Antibody Fv variants against SarZ

The starting design is an antibody Fv modeled against the HTH-type transcriptional regulator SarZ from Eubacteriales, where it sits over a loop and the neighboring helices. All structures and changes in binding here are computational estimates, with no experiment behind them.

Target sequence: MDYKELAEEYLMIRAQLLKVPASQQVTKLVKGELFVLNYLATHEKAVYPKDLSKEMVVSTARIAVILNQMEDKKWITRTADTEDNRQILVALTEEGHRVIEQQREKIIHAVVQMFEKLGPEDAAEFIRIQRKIVENR

Starting design: VH: QVQLVQSGAEVKKPGASVKVSCKASGYTFTLYSIHWVRQAPGQGLEWMGYIDPETGETKYNEKFKGKATMTSDTSASTAYMELSSLRSDDTAVYYCARREFFSRALAYWGQGTTVTVSS VL: DIVMTQSPSTLSASVGDRVTITCKASQSVIDNLAWYQQKPGKAPKLLISDASILQSGVPSRFSGSGSGTEFTLTISSLQPDDFATYFCQQSIPGPRTFGQGTKLEIK

The two are predicted to dock like this:
């Protein structure tokens, strides 16, 4: 067993994963407007534009563009924070919640289809290995 | 299946401490914070705080700062809450809970741990 | 802290009735409102998230509506299994707070 050869194969396989429908759907959650919607839907603390800039590793100018677009679509609101008047609280609207719910359902559906093709043993093993990677970090 | 199983009922005297456990199964423990919620007899629900098992970060309701201490053991997939300097008004059922995938709403709850503080 | 006020505190109704329970927040929580059902001796059960999103496995006779400061949980046709106490809960802005509860009694 040569770990270098496995690593090379893994990198080539990852490049091909860009063509897999389930992978394409999952990728939507890690960028742009859907990342922001998902973060707002699940984050425990109040969310400010600077938090998004930090989490997404993008400039504050880029965050401002994304938030302007989302506010224009009525997906979010920006309001003064009652505890800190210098800060603007970013929050989901009802429409924003519906949009992220619909997108999550599409993503879940695509991933389930992929797991069904793998079969129950391989799907469970995939999750076990992913969990092991997380635990050994 | 997500499951949260809590430790058994405790009877304590005033001044003692108690440590309640919440063992998680059916998911990767570090993916979600564990929340703690209190319910005094015949009363409503009070959110006490959470712990993030990935980072160890805690957030406490100010009412319970200094009273409650939340910890976790990732190797055991278990969250803990310790209550110190118990008083009779700490008598309550204590729940652990986890949010659902889609929202902050608390979808998964432990069965509750009754803590009774009496002299 | 955001105060969540439920009304009524106790509600008596018959099987088949349409019932509504209201929850008022002391300031806007937008859609960050959940509804829970609790039966004696049991943990709360999540019914509705984000003001209006019905949870999997919850009967369709339950629905939620509202935004901002006023929210409603509706049971369209009351069943015997619906005897319980109902709580609303806001999750942001923090800290999380629950309403005082509404006890639904079946006549």
């Amino acid at each position: 067993m040569d770990y270098k050869e496995l690593a090379e194969e893994y990198l080539m396989i990852r490049a091909q994963l860009l063509k897999v429908p389930a992978s394409q759907q999952v990728t939507k959650l890690v960028k742009g407007e859907l990342f922001v919607l998902n973060y707002l839907a699940t984050h425990e603390k109040a969310v400010y534009p600077k938090d998004l800039s930090k989490e997404m590793v993008v400039s504050t100018a880029r965050i401002a563009v994304i938030l302007n677009q989302m506010e224009d679509k009525k997906w979010i609101t920006r309001t003064a924070d009652t505890e800190d008047n210098r800060q603007i609280l970013v929050a989901l609207t009802e429409e924003g919640h519906r949009v992220i719910e619909q997108q999550r359902e599409k993503i879940i559906h695509a991933v389930v289809q992929m797991f069904e093709k793998l079969g129950p043993e391989d799907a469970a093993e995939f999750i076990r290995i992913q969990r092991k990677i997380v635990e050994n970090r | 299946q997500v499951q949260l199983v809590q430790s058994g009922a405790e009877v304590k005297k005033p001044g003692a401490s108690v440590k309640v456990s919440c063992k998680a199964s059916g998911y990767t423990f570090t993916l979600y914070s564990i929340h703690w919620v209190r319910q005094a007899p015949g009363q409503g629900l009070e959110w006490m705080g959470y712990i993030d098992p990935e980072t160890g970060e805690t957030k406490y309701n100010e009412k319970f700062k200094g009273k409650a201490t939340m910890t976790s053991d990732t190797s055991a997939s278990t969250a803990y809450m310790e209550l110190s300097s118990l008083r009779s008004d700490d008598t309550a059922v204590y729940y652990c809970a986890r949010r659902e995938f889609f929202s902050r709403a608390l979808a998964y709850w432990g069965q509750g741990t009754t803590v009774t503080v009496s002299s | 802290d955001i105060v969540m006020t439920q009304s009524p505190s106790t509600l008596s109704a018959s099987v088949g009735d349409r019932v509504t329970i209201t929850c008022k927040a002391s300031q806007s929580v937008i859609d960050n409102l959940a509804w829970y059902q609790q039966k004696p001796g049991k943990a709360p059960k999540l019914l509705i998230s984000d003001a209006s999103i019905l949870q999997s496995g919850v009967p369709s006779r339950f629905s939620g509506s509202g935004s901002g400061t006023e929210f409603t949980l509706t049971i369209s046709s009351l069943q015997p299994d619906d005897f319980a106490t109902y709580f609303c809960q806001q999750s942001i802005p923090g800290p999380r707070t629950f309403g005082q509860g509404t006890k639904l009694e079946i006549k």

HC and LC mark the binder's heavy and light chains, each numbered sequentially rather than by an antibody scheme. HC His35, HC Tyr50 and LC Arg96 surround target Glu44, while HC Glu57 pairs with target Lys45. In CDR-H3, HC Arg99 and HC Arg104 meet target Thr42, and HC Phe101 and HC Phe102 lie against target Arg104. Farther out, HC Thr28 reaches target Arg131, LC Asp50 touches target His97, and LC Ile53 touches target Glu101. Each variant is made from the parent, meaning the best design so far.

Variant 1. The swaps are HC Arg104 to Asn and LC Gln27 to Tyr. The arginine hydrogen-bonds to the backbone of target Leu40 and His43 and rests against Thr42 and Glu44; the glutamine has no lasting contact. Computed binding goes down sharply, and the Fv finds no reliable placement. Asparagine is probably too short to reach that backbone, though the two swaps cannot be judged separately.

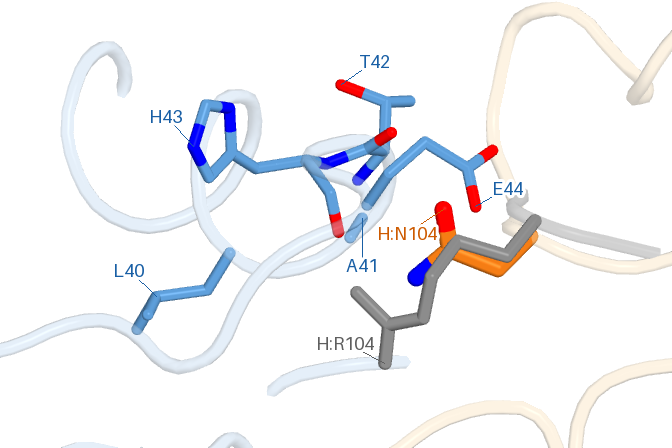
HC Arg104 to Asn, overlaid on the parent's pose by target Leu40 through Glu44, with the old side chain gray, the new one orange and target residues blue. In every panel, a dashed line is a polar contact in that particular model; the text counts only contacts that most of the models share.

Variant 2. HC Thr28 to Ile replaces a CDR-H1 residue that touches and hydrogen-bonds to target Arg131. Computed binding goes up, and this variant becomes the parent. Isoleucine gives up the hydrogen bond but lies against both target Arg131 and Val134, suggesting that this helical patch suits a nonpolar side chain. Elsewhere, HC Glu100 gains a salt bridge to target Arg104, and LC Ile30 meets target Thr93.

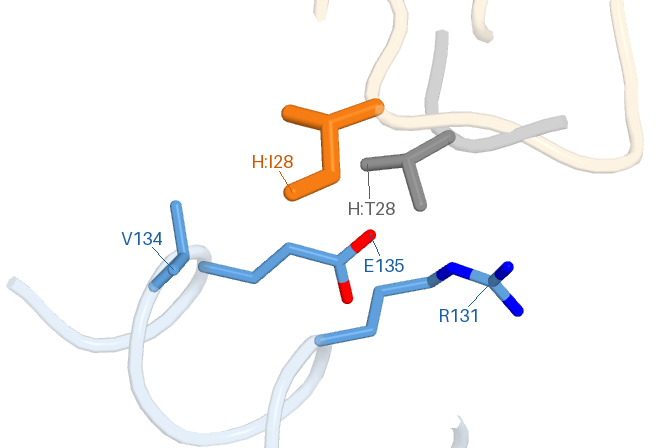
HC Thr28 to Ile beside target Arg131, Val134 and Glu135.

Variant 3. HC Glu57 to Tyr comes with HC Arg99 to Gly. The glutamate forms a salt bridge with target Lys45, while the arginine touches target Thr42 and hydrogen-bonds to its backbone. Computed binding goes down steeply, leaving no dependable model of the complex. Either lost interaction could be responsible, and glycine may also loosen the base of CDR-H3.

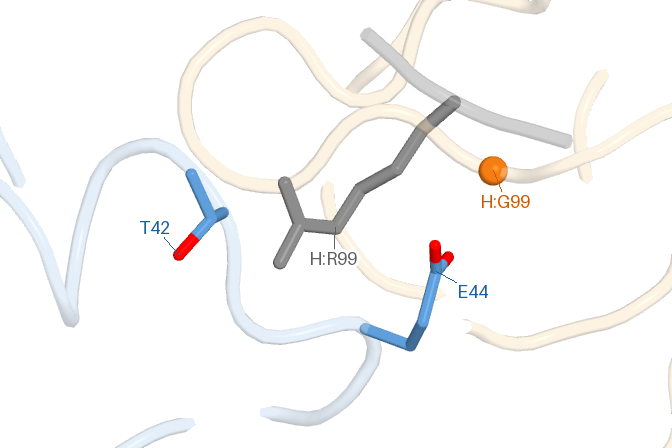
HC Arg99 to Gly, overlaid on the parent's pose near target Thr42 and Glu44.

Variant 4. This variant combines HC Gly26 to Asp with HC Phe102 to Asp. The glycine only grazes target Arg131, whereas the phenylalanine lies against target Leu29, Arg104 and Ile108. Computed binding goes down by a wide margin, and the docking becomes uncertain. A short carboxylate is probably a poor substitute for a ring beside leucine and isoleucine, but the HC Gly26 swap may contribute too.

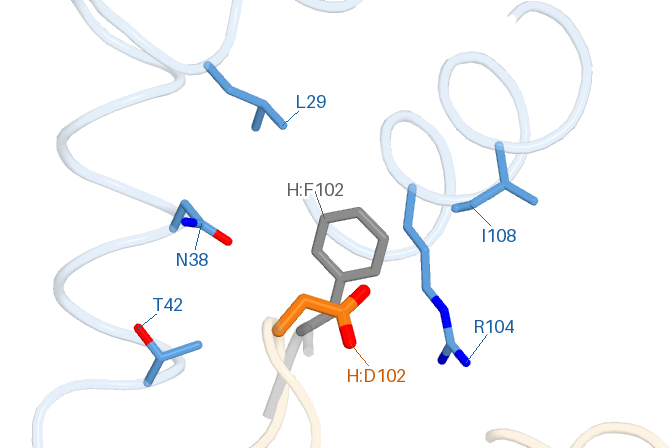
HC Phe102 to Asp, overlaid on the parent's pose near target Leu29, Arg104 and Ile108.

Variant 5. HC Glu57 to Tyr is now paired with HC Arg104 to Leu. In the parent, the glutamate pairs with target Lys45 and the arginine bonds to the backbone of target Leu40 and His43. Computed binding goes far down, with no trustworthy contacts to inspect. Leucine's side chain cannot donate hydrogen bonds and tyrosine lacks the negative charge, so both swaps are plausible causes.

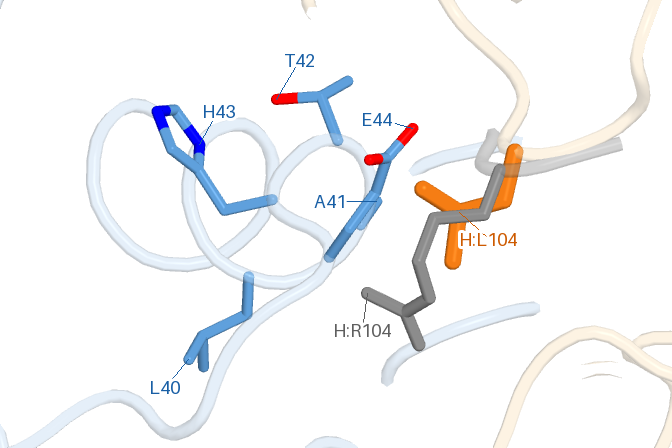
HC Arg104 to Leu beside target Leu40 through Glu44.

Variant 6. HC Ser33 to Pro changes a CDR-H1 residue with no consistent target contact. Computed binding stays about level, so the parent is kept. Proline brushes target Glu44, LC Gly94 gains a backbone-to-backbone hydrogen bond with that residue, and LC Ser67 meets target Glu94. The position appears to tolerate a rigid ring, although the added contacts bring no clear benefit.

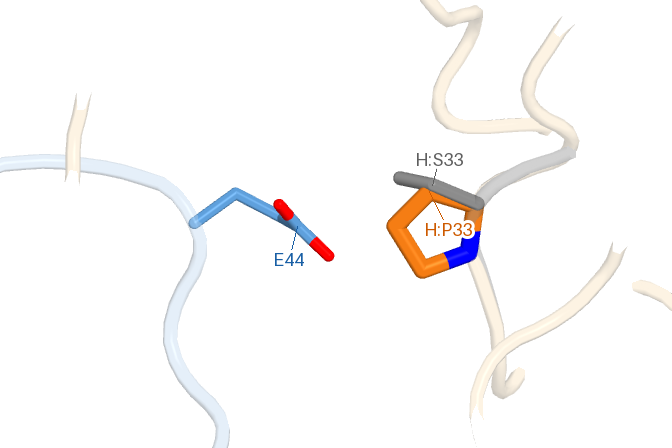
HC Ser33 to Pro beside target Glu44.

Variant 7. The swaps are LC Asp31 to Asn and LC Ile53 to Lys. The aspartate touches target His97 and the like-charged Glu94, and the isoleucine rests on target Glu101. Computed binding goes down. Asparagine keeps only the His97 contact, while lysine forms a salt bridge with Glu101. HC Gly26 gains a backbone hydrogen bond to target Arg131, but the HC Glu100 salt bridge and LC contacts with target Thr93 and Lys45 disappear. These losses may outweigh the new charge pair; neither swap can be singled out.

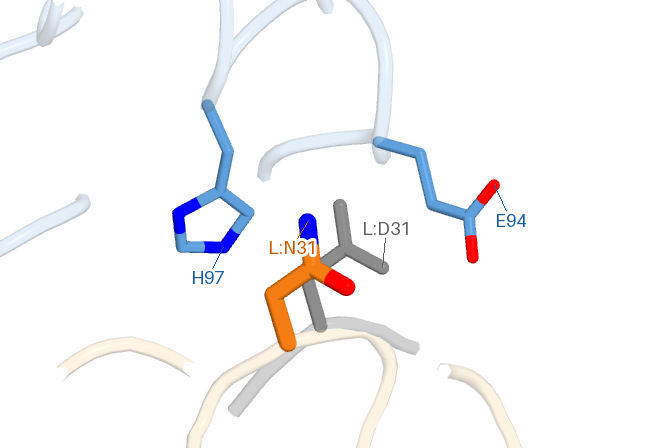
LC Asp31 to Asn beside target Glu94 and His97.

Variant 8. HC Arg99 to Asn alters the residue that leans on target Thr42 and bonds to its backbone. With this single swap, computed binding goes down sharply and the complex has no settled arrangement. Polarity alone seems insufficient here, perhaps because asparagine lacks arginine's reach and charge.

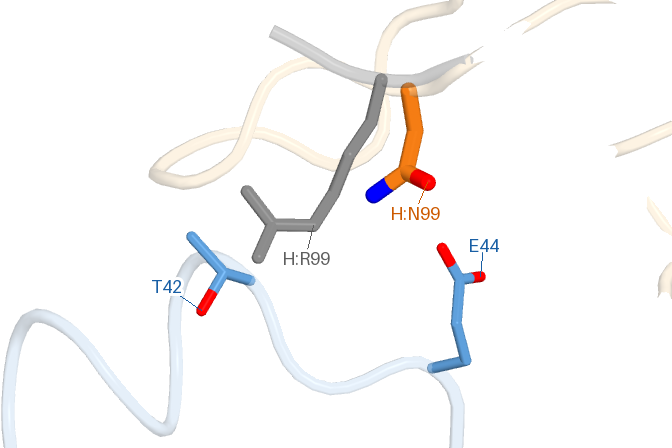
HC Arg99 to Asn, overlaid on the parent's pose near target Thr42 and Glu44.

Variant 9. HC Phe102 to Lys replaces the ring lying against target Leu29, Arg104 and Ile108. Computed binding goes down heavily, and no convincing orientation emerges. Lysine removes the flat nonpolar surface and would bring a positive charge near target Arg104, both likely costs.

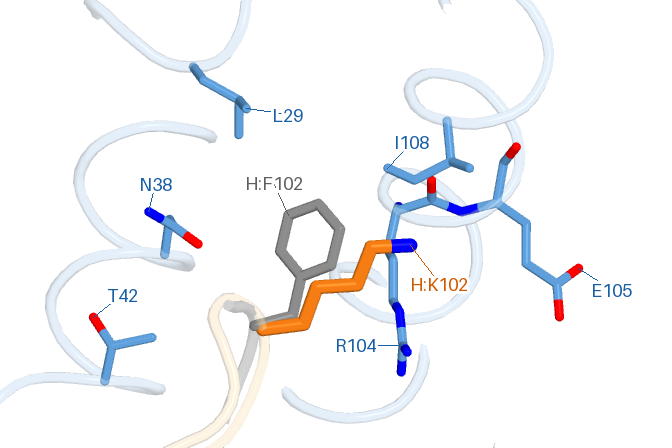
HC Phe102 to Lys, overlaid on the parent's pose near target Leu29, Arg104 and Ile108.

Variant 10. HC Arg99 to Trp exchanges the arginine at target Thr42 for an aromatic residue. Computed binding goes far down, and the Fv cannot be placed with confidence. Since both asparagine and tryptophan fare badly, the position probably depends on arginine's combination of a slender, flexible chain and a charged, hydrogen-bonding tip.

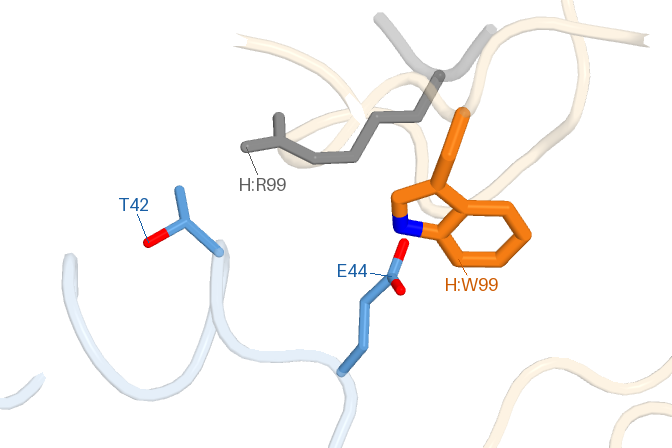
HC Arg99 to Trp beside target Thr42 and Glu44.

Variant 11. LC Asp31 to Arg reverses the charge of the CDR-L1 residue touching target Glu94 and His97. Computed binding goes up, making this the new parent. Arginine keeps both contacts and adds a salt bridge to target Glu101. Replacing repulsion with attraction along this acidic helix is the likely reason. HC Ile28 also reaches target Glu135, although LC Asp50 now sits near the like-charged target Glu101. The HC Glu100 salt bridge is lost, as are the contacts of HC Arg104 with target Glu44 and LC Pro93 with target Lys45.

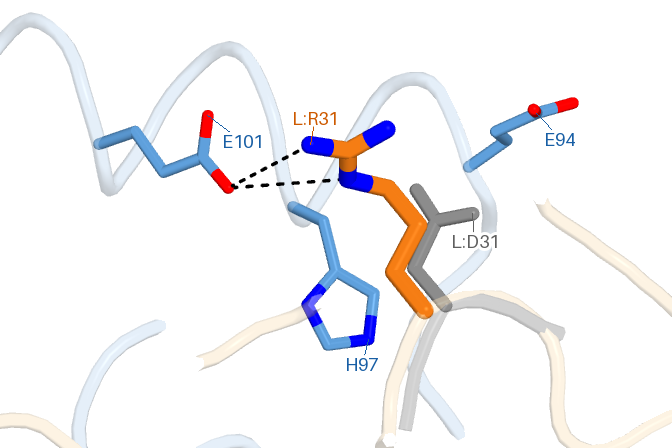
LC Asp31 to Arg beside target Glu94, His97 and Glu101.

Variant 12. HC Arg104 to Tyr replaces the side chain that bonds to the backbone of target Leu40 and His43 and touches Thr42 and His43. Computed binding goes down steeply. Yet tyrosine bonds to the backbone of target Leu40, His43 and Glu44 and lies along Ala41 through Glu44. The contacts do not explain the drop; arginine's positive charge may matter near these backbone carbonyls.

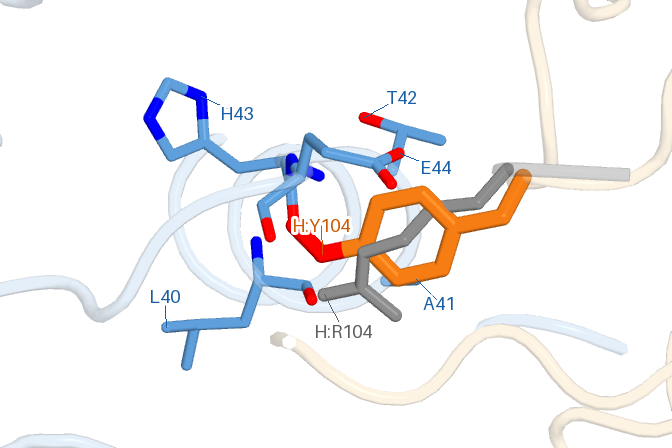
HC Arg104 to Tyr beside target Leu40 through Glu44.

Variant 13. HC His35 to Arg changes a residue resting against target Glu44. Here computed binding goes down. The new arginine forms a salt bridge with Glu44, and HC Arg104 gains a bond to the backbone of target Ala41, so the contacts offer no obvious cause. Another long cation may crowd a site where LC Arg96 already pairs with the glutamate.

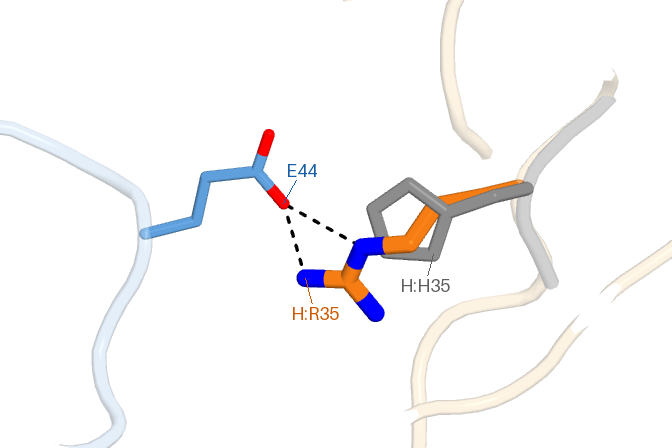
HC His35 to Arg beside target Glu44.

Variant 14. LC Ile30 to Arg replaces a side chain that now touches target Glu94. Computed binding is essentially unchanged, and the swap is not carried forward. Arginine touches target Ala91 and hydrogen-bonds to Thr77 and the Leu92 backbone, while the LC Arg31 salt bridge moves from target Glu101 to Glu94. The new bonds may only repay the cost of ordering and desolvating a long side chain.

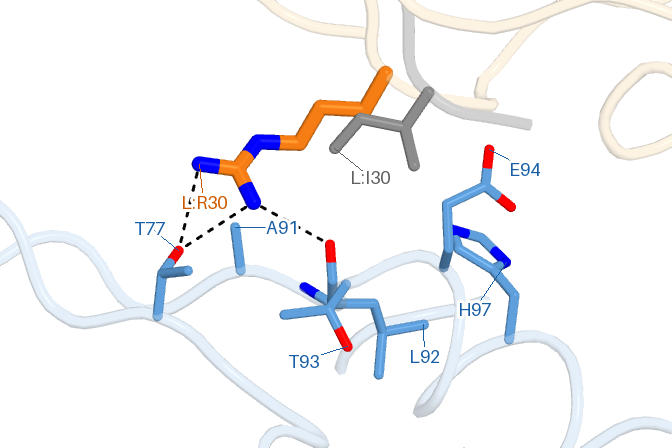
LC Ile30 to Arg beside target Thr77, Ala91, Leu92 and Glu94.

Variant 15. HC Phe101 to Tyr comes with LC Ser91 to Asn. In the parent, the phenylalanine only skims target Leu29 and Thr42, and the serine just reaches target Glu44. Computed binding goes up, and both swaps enter the parent. Tyrosine keeps the same faint contacts, while asparagine has no persistent partner on the target. HC Arg104 gains a bond to the target Ala41 backbone and touches Glu44 again, and LC Pro93 returns to target Lys45. Target Glu101 loses both its salt bridge with LC Arg31 and its close approach to LC Asp50. The benefit may come indirectly from better seating on the target loop, and cannot be assigned to either swap.

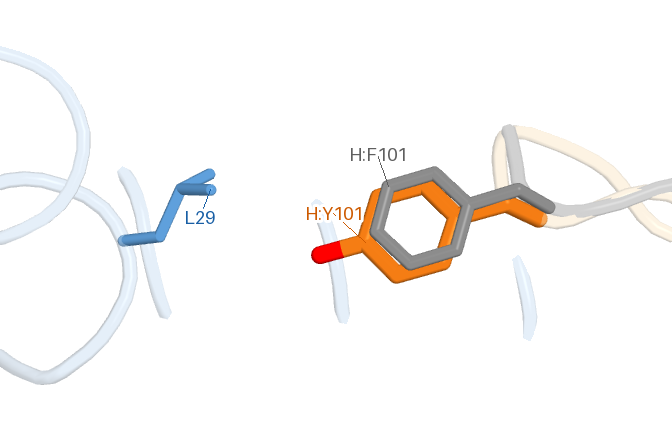
HC Phe101 to Tyr beside target Leu29.

Variant 16. HC Phe102 to Glu replaces a residue whose ring touches target Arg104 and Ile108 and whose backbone hydrogen-bonds to that arginine. Computed binding goes down. Glutamate keeps the backbone bond and the contact with target Arg104 but loses Ile108. As with the other charged replacements here, the missing nonpolar surface is a likely cost.

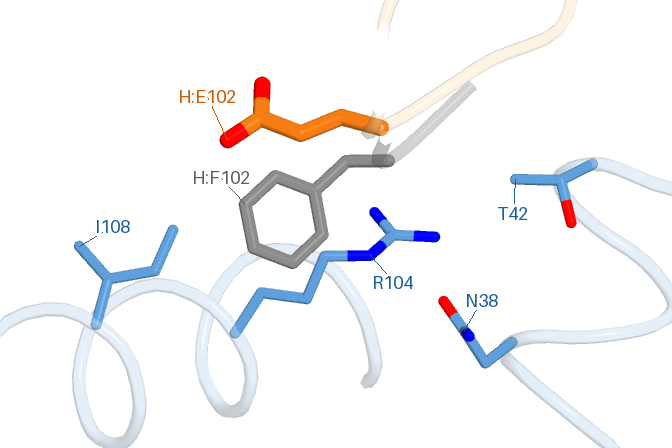
HC Phe102 to Glu beside target Asn38, Thr42, Arg104 and Ile108.

The best design is variant 15, which carries HC Thr28 to Ile, HC Phe101 to Tyr, LC Asp31 to Arg and LC Ser91 to Asn. Its computed binding is far above that of the start, and its interface is predicted with confidence.

Final design: VH: QVQLVQSGAEVKKPGASVKVSCKASGYIFTLYSIHWVRQAPGQGLEWMGYIDPETGETKYNEKFKGKATMTSDTSASTAYMELSSLRSDDTAVYYCARREYFSRALAYWGQGTTVTVSS VL: DIVMTQSPSTLSASVGDRVTITCKASQSVIRNLAWYQQKPGKAPKLLISDASILQSGVPSRFSGSGSGTEFTLTISSLQPDDFATYFCQQNIPGPRTFGQGTKLEIK

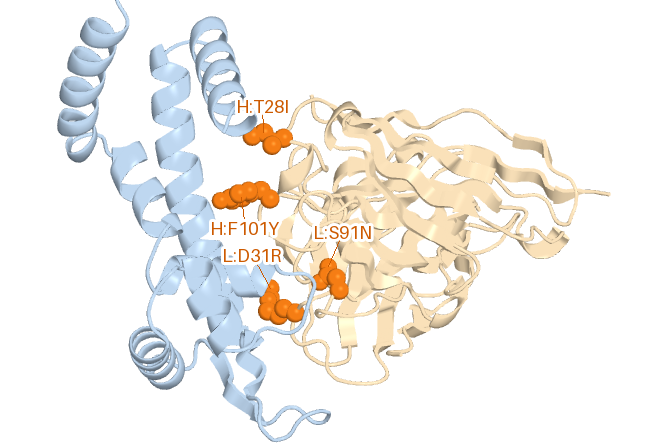
The final complex, with the target pale blue, the binder pale orange and the side chains that differ from the start as orange spheres.

The predictions favor a binder centered on target Leu40 through Lys45. Arginine is preferred at HC 104, where it bonds to the target backbone, and at HC 99, against target Thr42. HC His35, HC Tyr50, LC Arg96 and the LC Gly94 backbone hold target Glu44, while HC Glu57 and LC Pro93 meet target Lys45; of these, only HC His35 is tested alone. Around this center, the models favor an aromatic ring at HC 102 against target Arg104 and Ile108, a nonpolar side chain at HC 28 against target Arg131 and Val134, and a positive one at LC 31 near target Glu94 and Glu101. HC Tyr101 and LC Asn91 are supported only as a pair.

The predictions argue against replacing either of those CDR-H3 arginines, putting a charge of either sign at HC 102, or adding an arginine at HC 35. An extra salt bridge or hydrogen bond is not enough reason to keep a swap, since several variants gain one while computed binding stays level or goes down.